The binder covered a stretch of β-strands and adjoining loops on a Bacillus acetyltransferase. Exposed tryptophan, methionine and valine side chains made much of this surface nonpolar, while asparagines, serines and a lysine lay around its margins. All structures and outcomes described here were computed predictions, untested by experiment.

Target sequence: MFFQDRGGIQLGDNCMIGMNVTIATLNHGLTLETRNTTYAFPVTIGENVWIGSSATILPGVTIGNNSVIAAGAVVTKDVPANIVVAGVPTKVVKVIHSN

Starting sequence of the 69-residue helical minibinder: SNGSEEEERAAILAIAREMSETLKRMIRKGADPKIIRVIANLFKLVAEDEEEAQKIFESFLEVARKLLQ

The predicted pose of the binder on its target:
């Protein structure tokens, strides 16, 4: 598990994070003026989240409760609660219904 | 079935296999039962309505029963 954590990572209870997961919280500006400036964008992960091995979570992403990130996925946008996402970039592959 | 459905099914199967292997390892290592139950419930929900994933989940339950004896 690899954390780039100068921007803050919040994890809820009962999460499982696989091997070699990258959670990035730093980004650089895109203009010549800001390119040498590092920006911190916190990552927030809810409770009861599964993050598969080798997944990458980009800066500023929020992952909702009870969601599942497939192995190798690259999460570029917020993930709502109660869904399964997979791929690069992630797509919704299933909606989870609580029992 | 279109390519999107097949991709979704393949993703679900891969997740189910990884959950099964991880849960078995967690049980063998004596992990907190609360965490095991949470992940097993996610596994059940992930596998729901996908025939091959359901078989993986049911096989996990058989192994888990033996491990918890």

The binder laid its first two helices across this surface. Each variant was made from the working design, the best so far, and compared with it. Substitutions, always in the binder, were carried forward only where stated.

The first variant was Ile35Arg/Lys44Arg/Leu45Met, all in the second helix. Ile35 had grazed target Asn14, Lys44 had made no steady contact, and Leu45 had rested on target Ile96. The predicted effect on binding was a large improvement, and this became the working design. Arg35 hydrogen-bonded to the backbone of target Cys15, Met45 reached both Ile96 and Ser98, and Arg44 stayed clear. Longer side chains may have suited the edges of the site, although no single substitution could be credited.

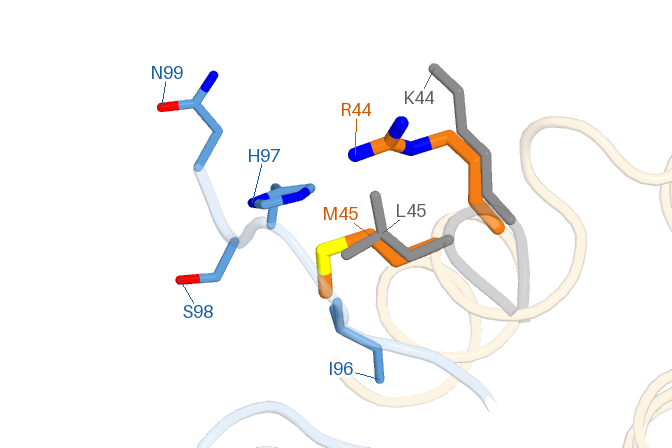
Leu45Met and Lys44Arg with target Ile96 and Ser98, the old side chains in gray, the new in orange and the target's residues in blue. In every panel, a dashed line is a polar contact in that particular model; only those that persist from model to model count as bonds in the text.

Glu8Ala shortened a first-helix residue that lay against target Val93. With this substitution, the variant was predicted to match the working design as a binder. Alanine still touched Val93, suggesting that the carboxylate had contributed little.

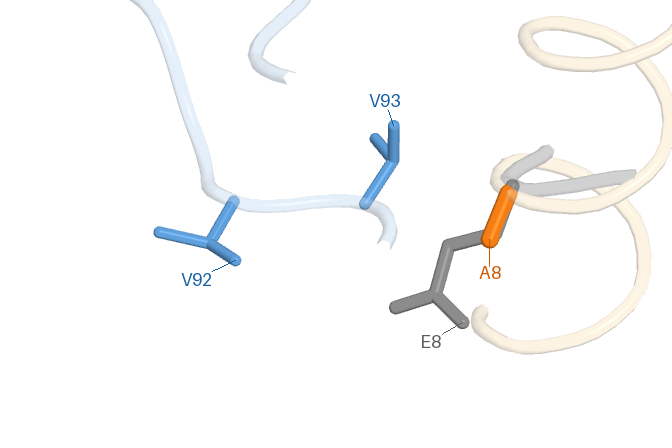
Glu8Ala beside target Val92 and Val93.

Glu8Ile/Ile15Leu altered the same Val93 contact along with Ile15, which sat on target Val68 and Ala70. The change was predicted to hurt binding severely. Ile8 kept its contact, but Leu15 lost Ala70, and binder Met19 lost Val68. Different branching may have disturbed a close fit, though either substitution could have been responsible.

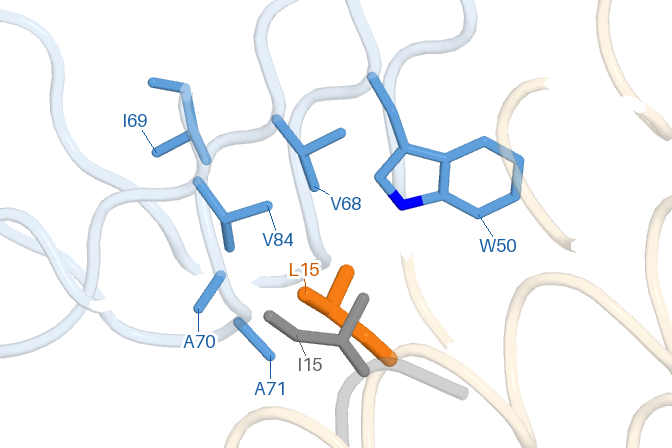
Ile15Leu with target Trp50, Val68 and Ala70.

Glu8Phe/Glu18Tyr/Thr22Ile ran along the first helix. Glu8 had touched target Val93, and Thr22 target Met16 and Trp50; Glu18 had leaned on Trp50 and hydrogen-bonded to both the backbone and side chain of target Ser53. The computed effect was a large reduction in binding. No reliable bound arrangement emerged, so added bulk and the lost carboxylate at position 18 remained only possible causes.

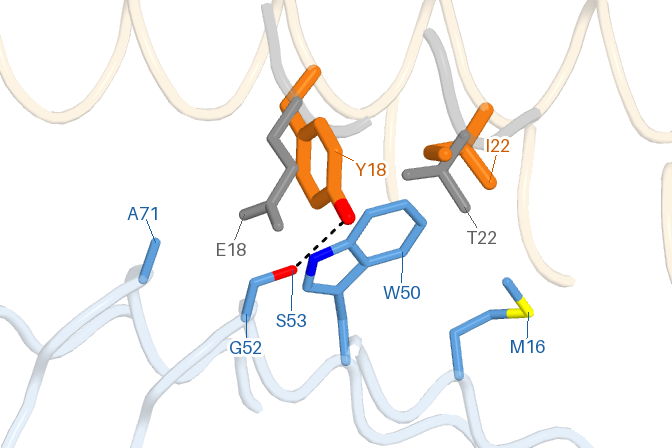
Glu18Tyr and Thr22Ile with target Met16, Trp50 and Ser53.

In Ala11Met/Val46Leu, the original alanine had brushed target Ala86 and Val93, and the valine had made a backbone hydrogen bond to target Lys94. The working design was predicted to remain the better binder. Met11 settled on Ala86 and Leu46 on target Val84, but the bond to Lys94 disappeared. The extra nonpolar contact apparently did not compensate.

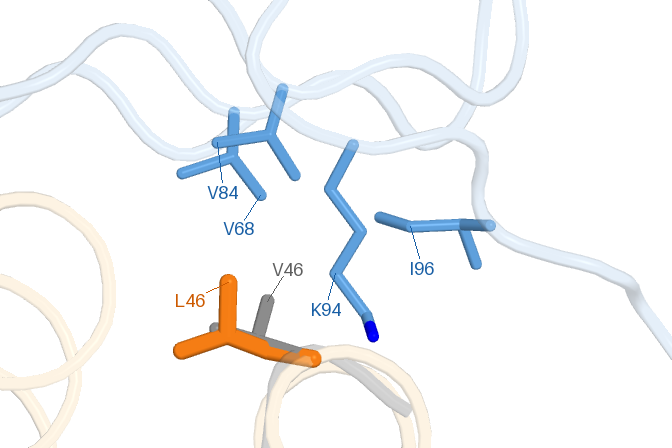
Val46Leu with target Val84, Lys94 and Ile96.

Glu8Ile/Ile12Arg replaced the glutamate on target Val93 and an isoleucine lying against target Val84 and Lys94. The change was expected to hurt binding. Arg12 touched Val93 and Lys94, placing its positive charge near the lysine's, while binder Ile15 and Met19 lost target Val68. Repulsion may have shifted the helix, although Ile8 could also have contributed.

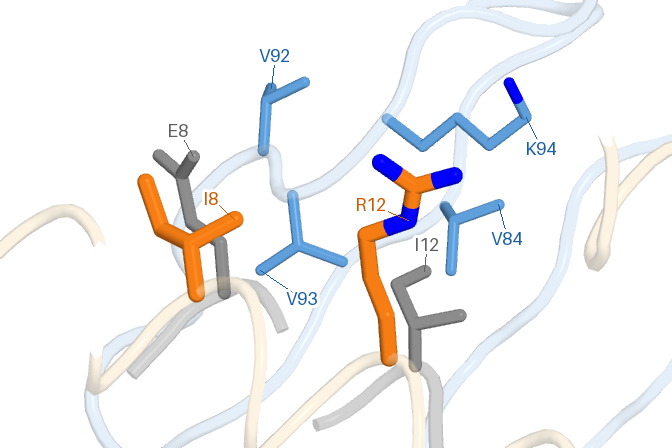
Ile12Arg and Glu8Ile with target Val84, Val93 and Lys94.

Glu8Arg/Thr22Ile/Glu48Asp involved the contacts with target Val93, Met16 and Trp50, together with a loop residue, Glu48, whose backbone bonded to target Lys94. The modelled effect on binding was a steep reduction. The binder could not be placed with confidence, leaving no contacts to explain the result.

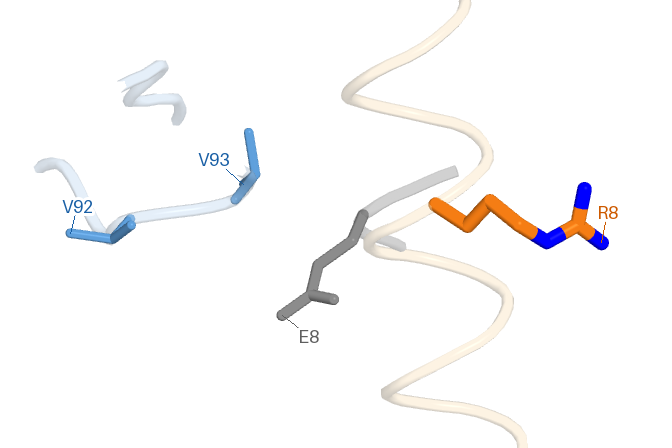
Glu8Arg beside target Val92 and Val93, with the variant laid onto the earlier design's pose.

Glu8Asp/Glu18Gln/Val46Pro changed residues that met target Val93, Ser53 and Lys94, respectively. The working design was predicted to be the far better binder. The variant's position on the target was uncertain. Proline lacks an amide hydrogen and may have distorted the second helix, while glutamine removed the charge facing Ser53; these effects could not be separated.

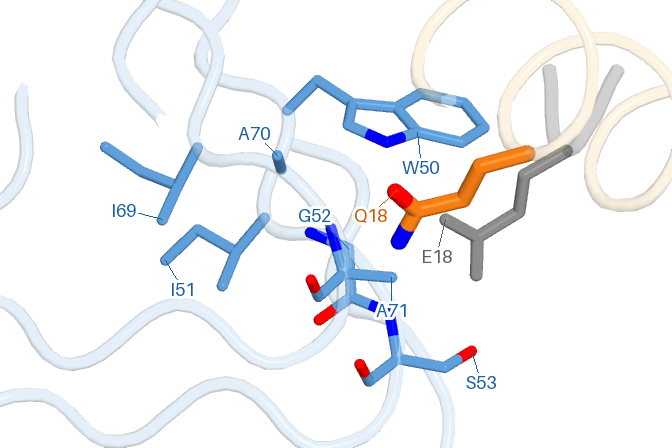
Glu18Gln with target Trp50 and Ser53, with the variant laid onto the earlier design's pose.

Glu8Met/Met26Tyr altered opposite ends of the first helix, where Glu8 touched target Val93 and Met26 touched target Met16. The change was predicted to hurt binding greatly. No dependable complex was obtained. A rigid ring may have fitted poorly against Met16, but that was conjecture.

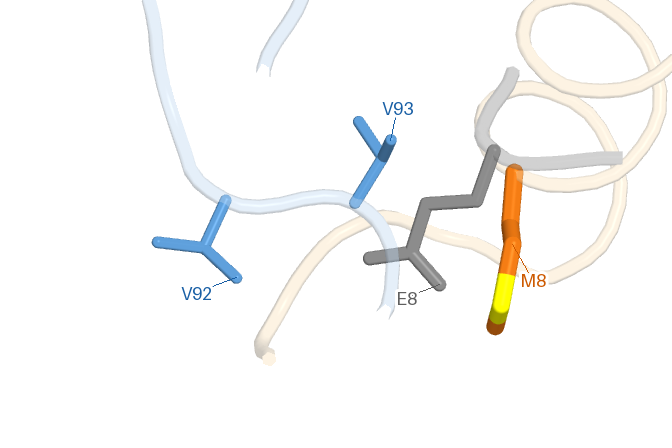
Glu8Met beside target Val92 and Val93.

Ile12Trp/Met45Thr replaced the isoleucine on target Val84 and Lys94 and the methionine on target Ile96 and Ser98. The expected effect was a large reduction in binding. The model found no convincing placement. Tryptophan may have crowded one site, or threonine fallen short of the other.

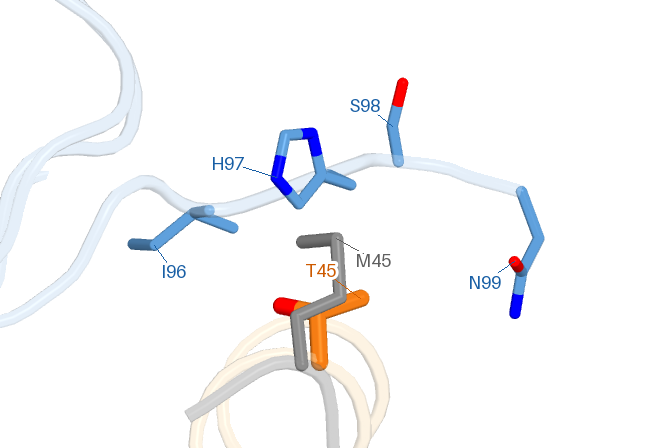
Met45Thr with target Ile96 and Ser98.

Glu8Lys/Glu18Leu/Val46Leu again changed the partners of target Val93, Ser53 and Lys94. The working design was predicted to bind far better than this variant. Lys8 retained Val93, but Leu18 only skimmed target Trp50 and Ala71, and Leu46 exchanged the Lys94 hydrogen bond for contact with target Val84. Losing polar anchors in both helices was a plausible cause.

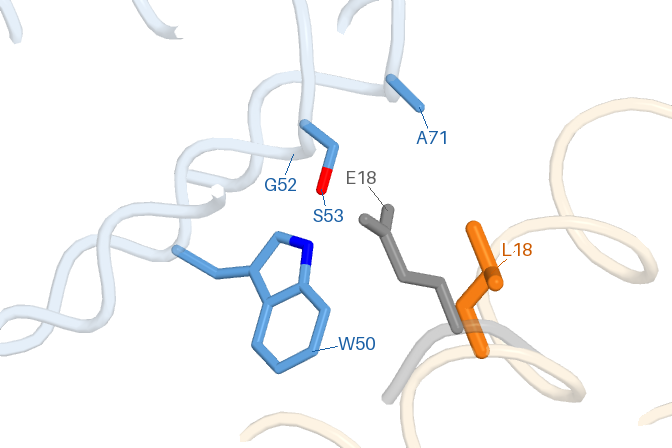
Glu18Leu with target Trp50, Ser53 and Ala71.

Glu18Leu was then made alone, replacing the glutamate that touched target Trp50 and bonded to Ser53. The change was predicted to hurt binding severely. Leucine again hardly reached Trp50 and Ala71, and its hydrocarbon side chain could not hydrogen-bond. This substitution alone was thus enough for a large computed loss, probably because it left Ser53 without a partner.

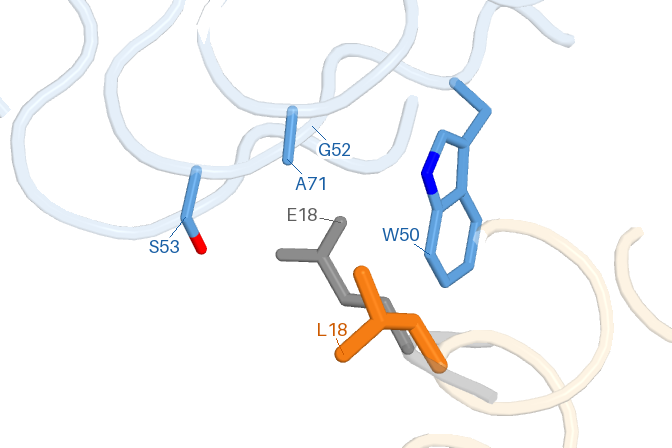
Glu18Leu alone, with target Trp50, Ser53 and Ala71.

Glu18Asn put a shorter, neutral amide in place of the same partner of target Ser53. The predicted effect on binding was a reduction. Asn18 made only glancing contact with target Trp50 and no bond to Ser53. Polarity evidently did not suffice without glutamate's reach or charge.

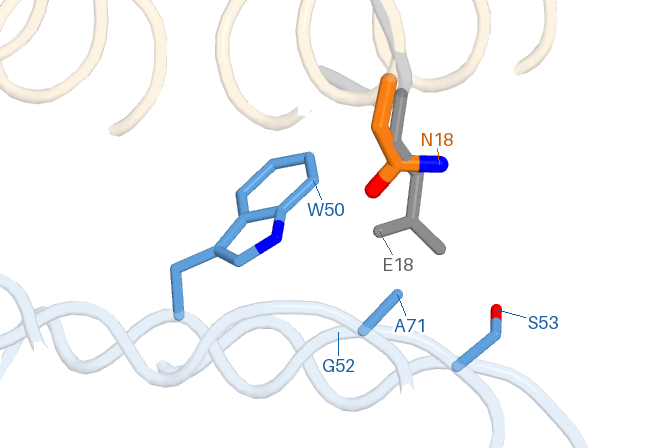
Glu18Asn with target Trp50 and Ser53.

Met19Ile/Thr22Trp/Leu42Thr reshaped the center of the interface. Met19 had covered target Trp50 and Val68, Thr22 had met Met16 and Trp50, and Leu42 had rested on Val68. The working design was expected to remain much the better binder. No trustworthy bound structure resulted, perhaps because so many shapes changed within one closely packed patch.

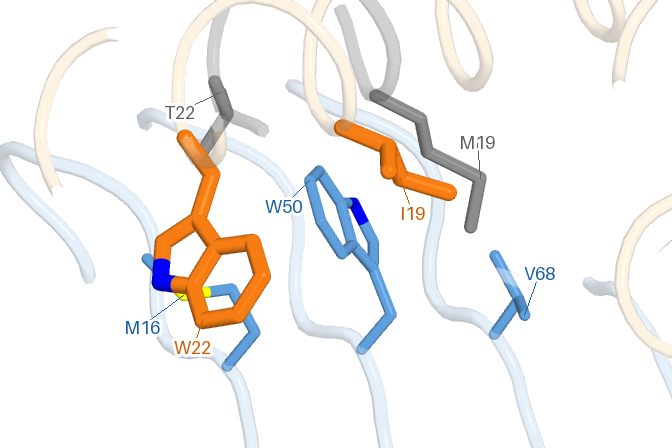
Thr22Trp and Met19Ile with target Met16, Trp50 and Val68, with the variant laid onto the earlier design's pose.

Met26Gln/Glu48Ser replaced the methionine on target Met16 and the loop glutamate whose backbone bonded to target Lys94. The change was predicted to help binding, and both substitutions entered the working design. Gln26 kept Met16, and Ser48 added a side-chain hydrogen bond to Lys94. Elsewhere, binder Leu23 gained contact with target Trp50 as Glu18 lost it, and binder Arg35 and Val38 met target Asn14 and Asn48, respectively. The benefit may have come from this resettling, and neither substitution was isolated.

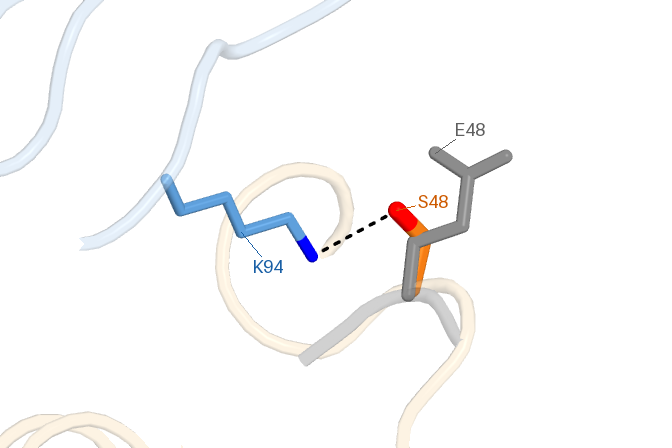
Glu48Ser beside target Lys94.

Met45Leu/Ser48Glu/Glu50Phe restored two starting residues and changed a loop position with no steady target contact. Met45 had touched target Ile96 and Ser98, and both it and Ser48 had bonded to target Lys94. The computed effect on binding was neutral, so the working design stood. Leu45 kept the packing, Glu48 kept only a backbone bond, and Phe50 stayed off the target. Neither methionine nor the serine hydroxyl therefore appeared essential.

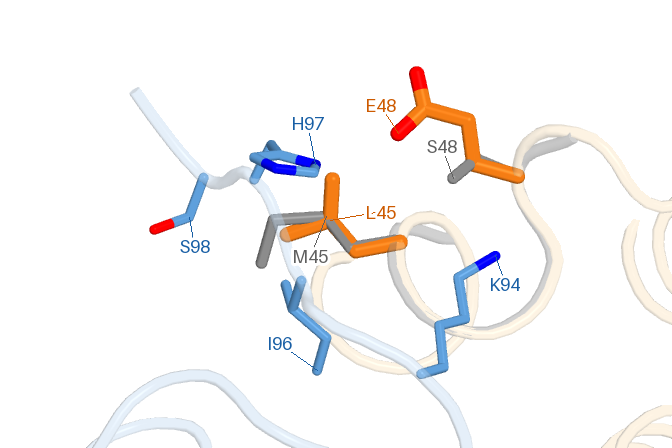
Met45Leu and Ser48Glu with target Lys94, Ile96 and Ser98.

Leu23Ala trimmed a first-helix side chain resting on target Trp50. The working design was predicted to be by far the better binder. Alanine no longer held contact with the target, and binder Thr22 and Gln26 lost target Met16. Leucine probably both covered the indole ring and braced the neighboring part of the helix.

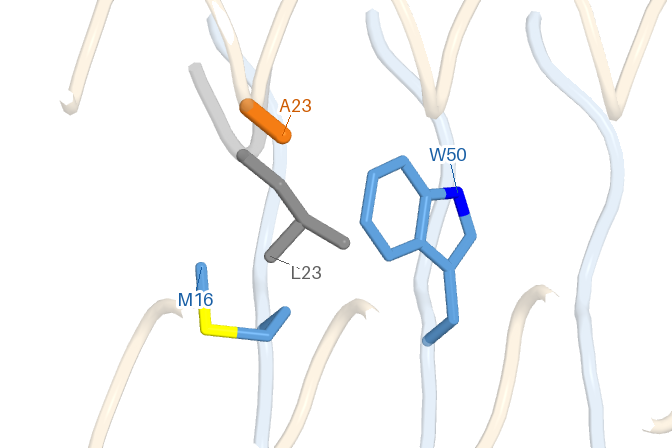
Leu23Ala with target Met16 and Trp50.

Ile39Met replaced a second-helix residue that touched target Asn14, Met16 and Trp50. The change was predicted to help binding and was adopted into the working design. Met39 retained Met16 and Trp50 and reached target Asn48 instead of Asn14. Binder Arg35 gained Met16 but gave up its bond to target Cys15, and Met45 lost target Ser98. The flexible, unbranched methionine presumably followed this surface well enough to outweigh those losses.

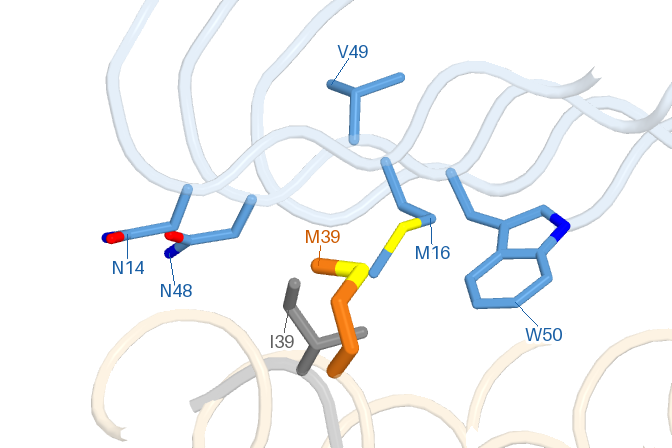
Ile39Met with target Asn14, Met16, Asn48 and Trp50.

Glu18Phe placed an aromatic ring where glutamate still bonded to target Ser53. The predicted effect on binding was a reduction. Phe18 lay against target Ala71, the Ser53 bonds vanished, and binder Met19 lost target Val68. As with leucine and asparagine, the replacement apparently offered nothing equal to those hydrogen bonds.

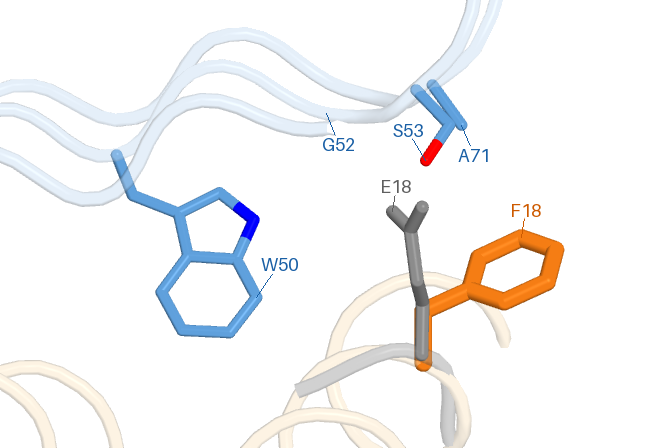
Glu18Phe with target Trp50, Ser53 and Ala71.

The best design overall carried Met26Gln/Ile35Arg/Ile39Met/Lys44Arg/Leu45Met/Glu48Ser. It had a confidently modelled interface and was predicted to bind far better than the starting design.

Final sequence: SNGSEEEERAAILAIAREMSETLKRQIRKGADPKRIRVMANLFRMVASDEEEAQKIFESFLEVARKLLQ

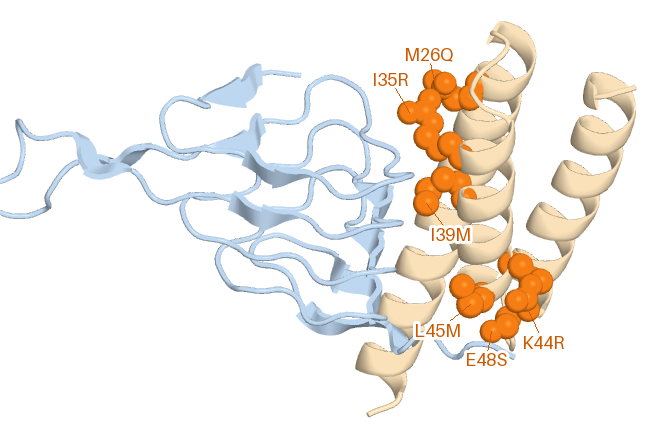
The whole final complex, with the target in pale blue, the binder in pale orange and the side chains that differ from the start as orange spheres.

The predictions favored a binder that covered target Met16, Trp50 and Val68 with well-fitted, mostly nonpolar side chains and held target Ser53 through hydrogen bonds. Single substitutions gave the firmest evidence, supporting glutamate at binder position 18, leucine's bulk at 23 and flexible methionine at 39, while position 8 tolerated alanine. Binder Ile12, Ile15, Met19, Thr22 and Leu42 completed the packing, but were varied only in combinations. At the margins, the favored design had Gln26 and Arg35 against target Met16, a long nonpolar residue at 45 on target Ile96, and a backbone hydrogen bond from position 48 to target Lys94. The predictions argued against replacing Glu18 or shrinking Leu23 and, less certainly, against positive charge at position 12, bulky rings at 12, 22 or 26, and leucine or proline at 46.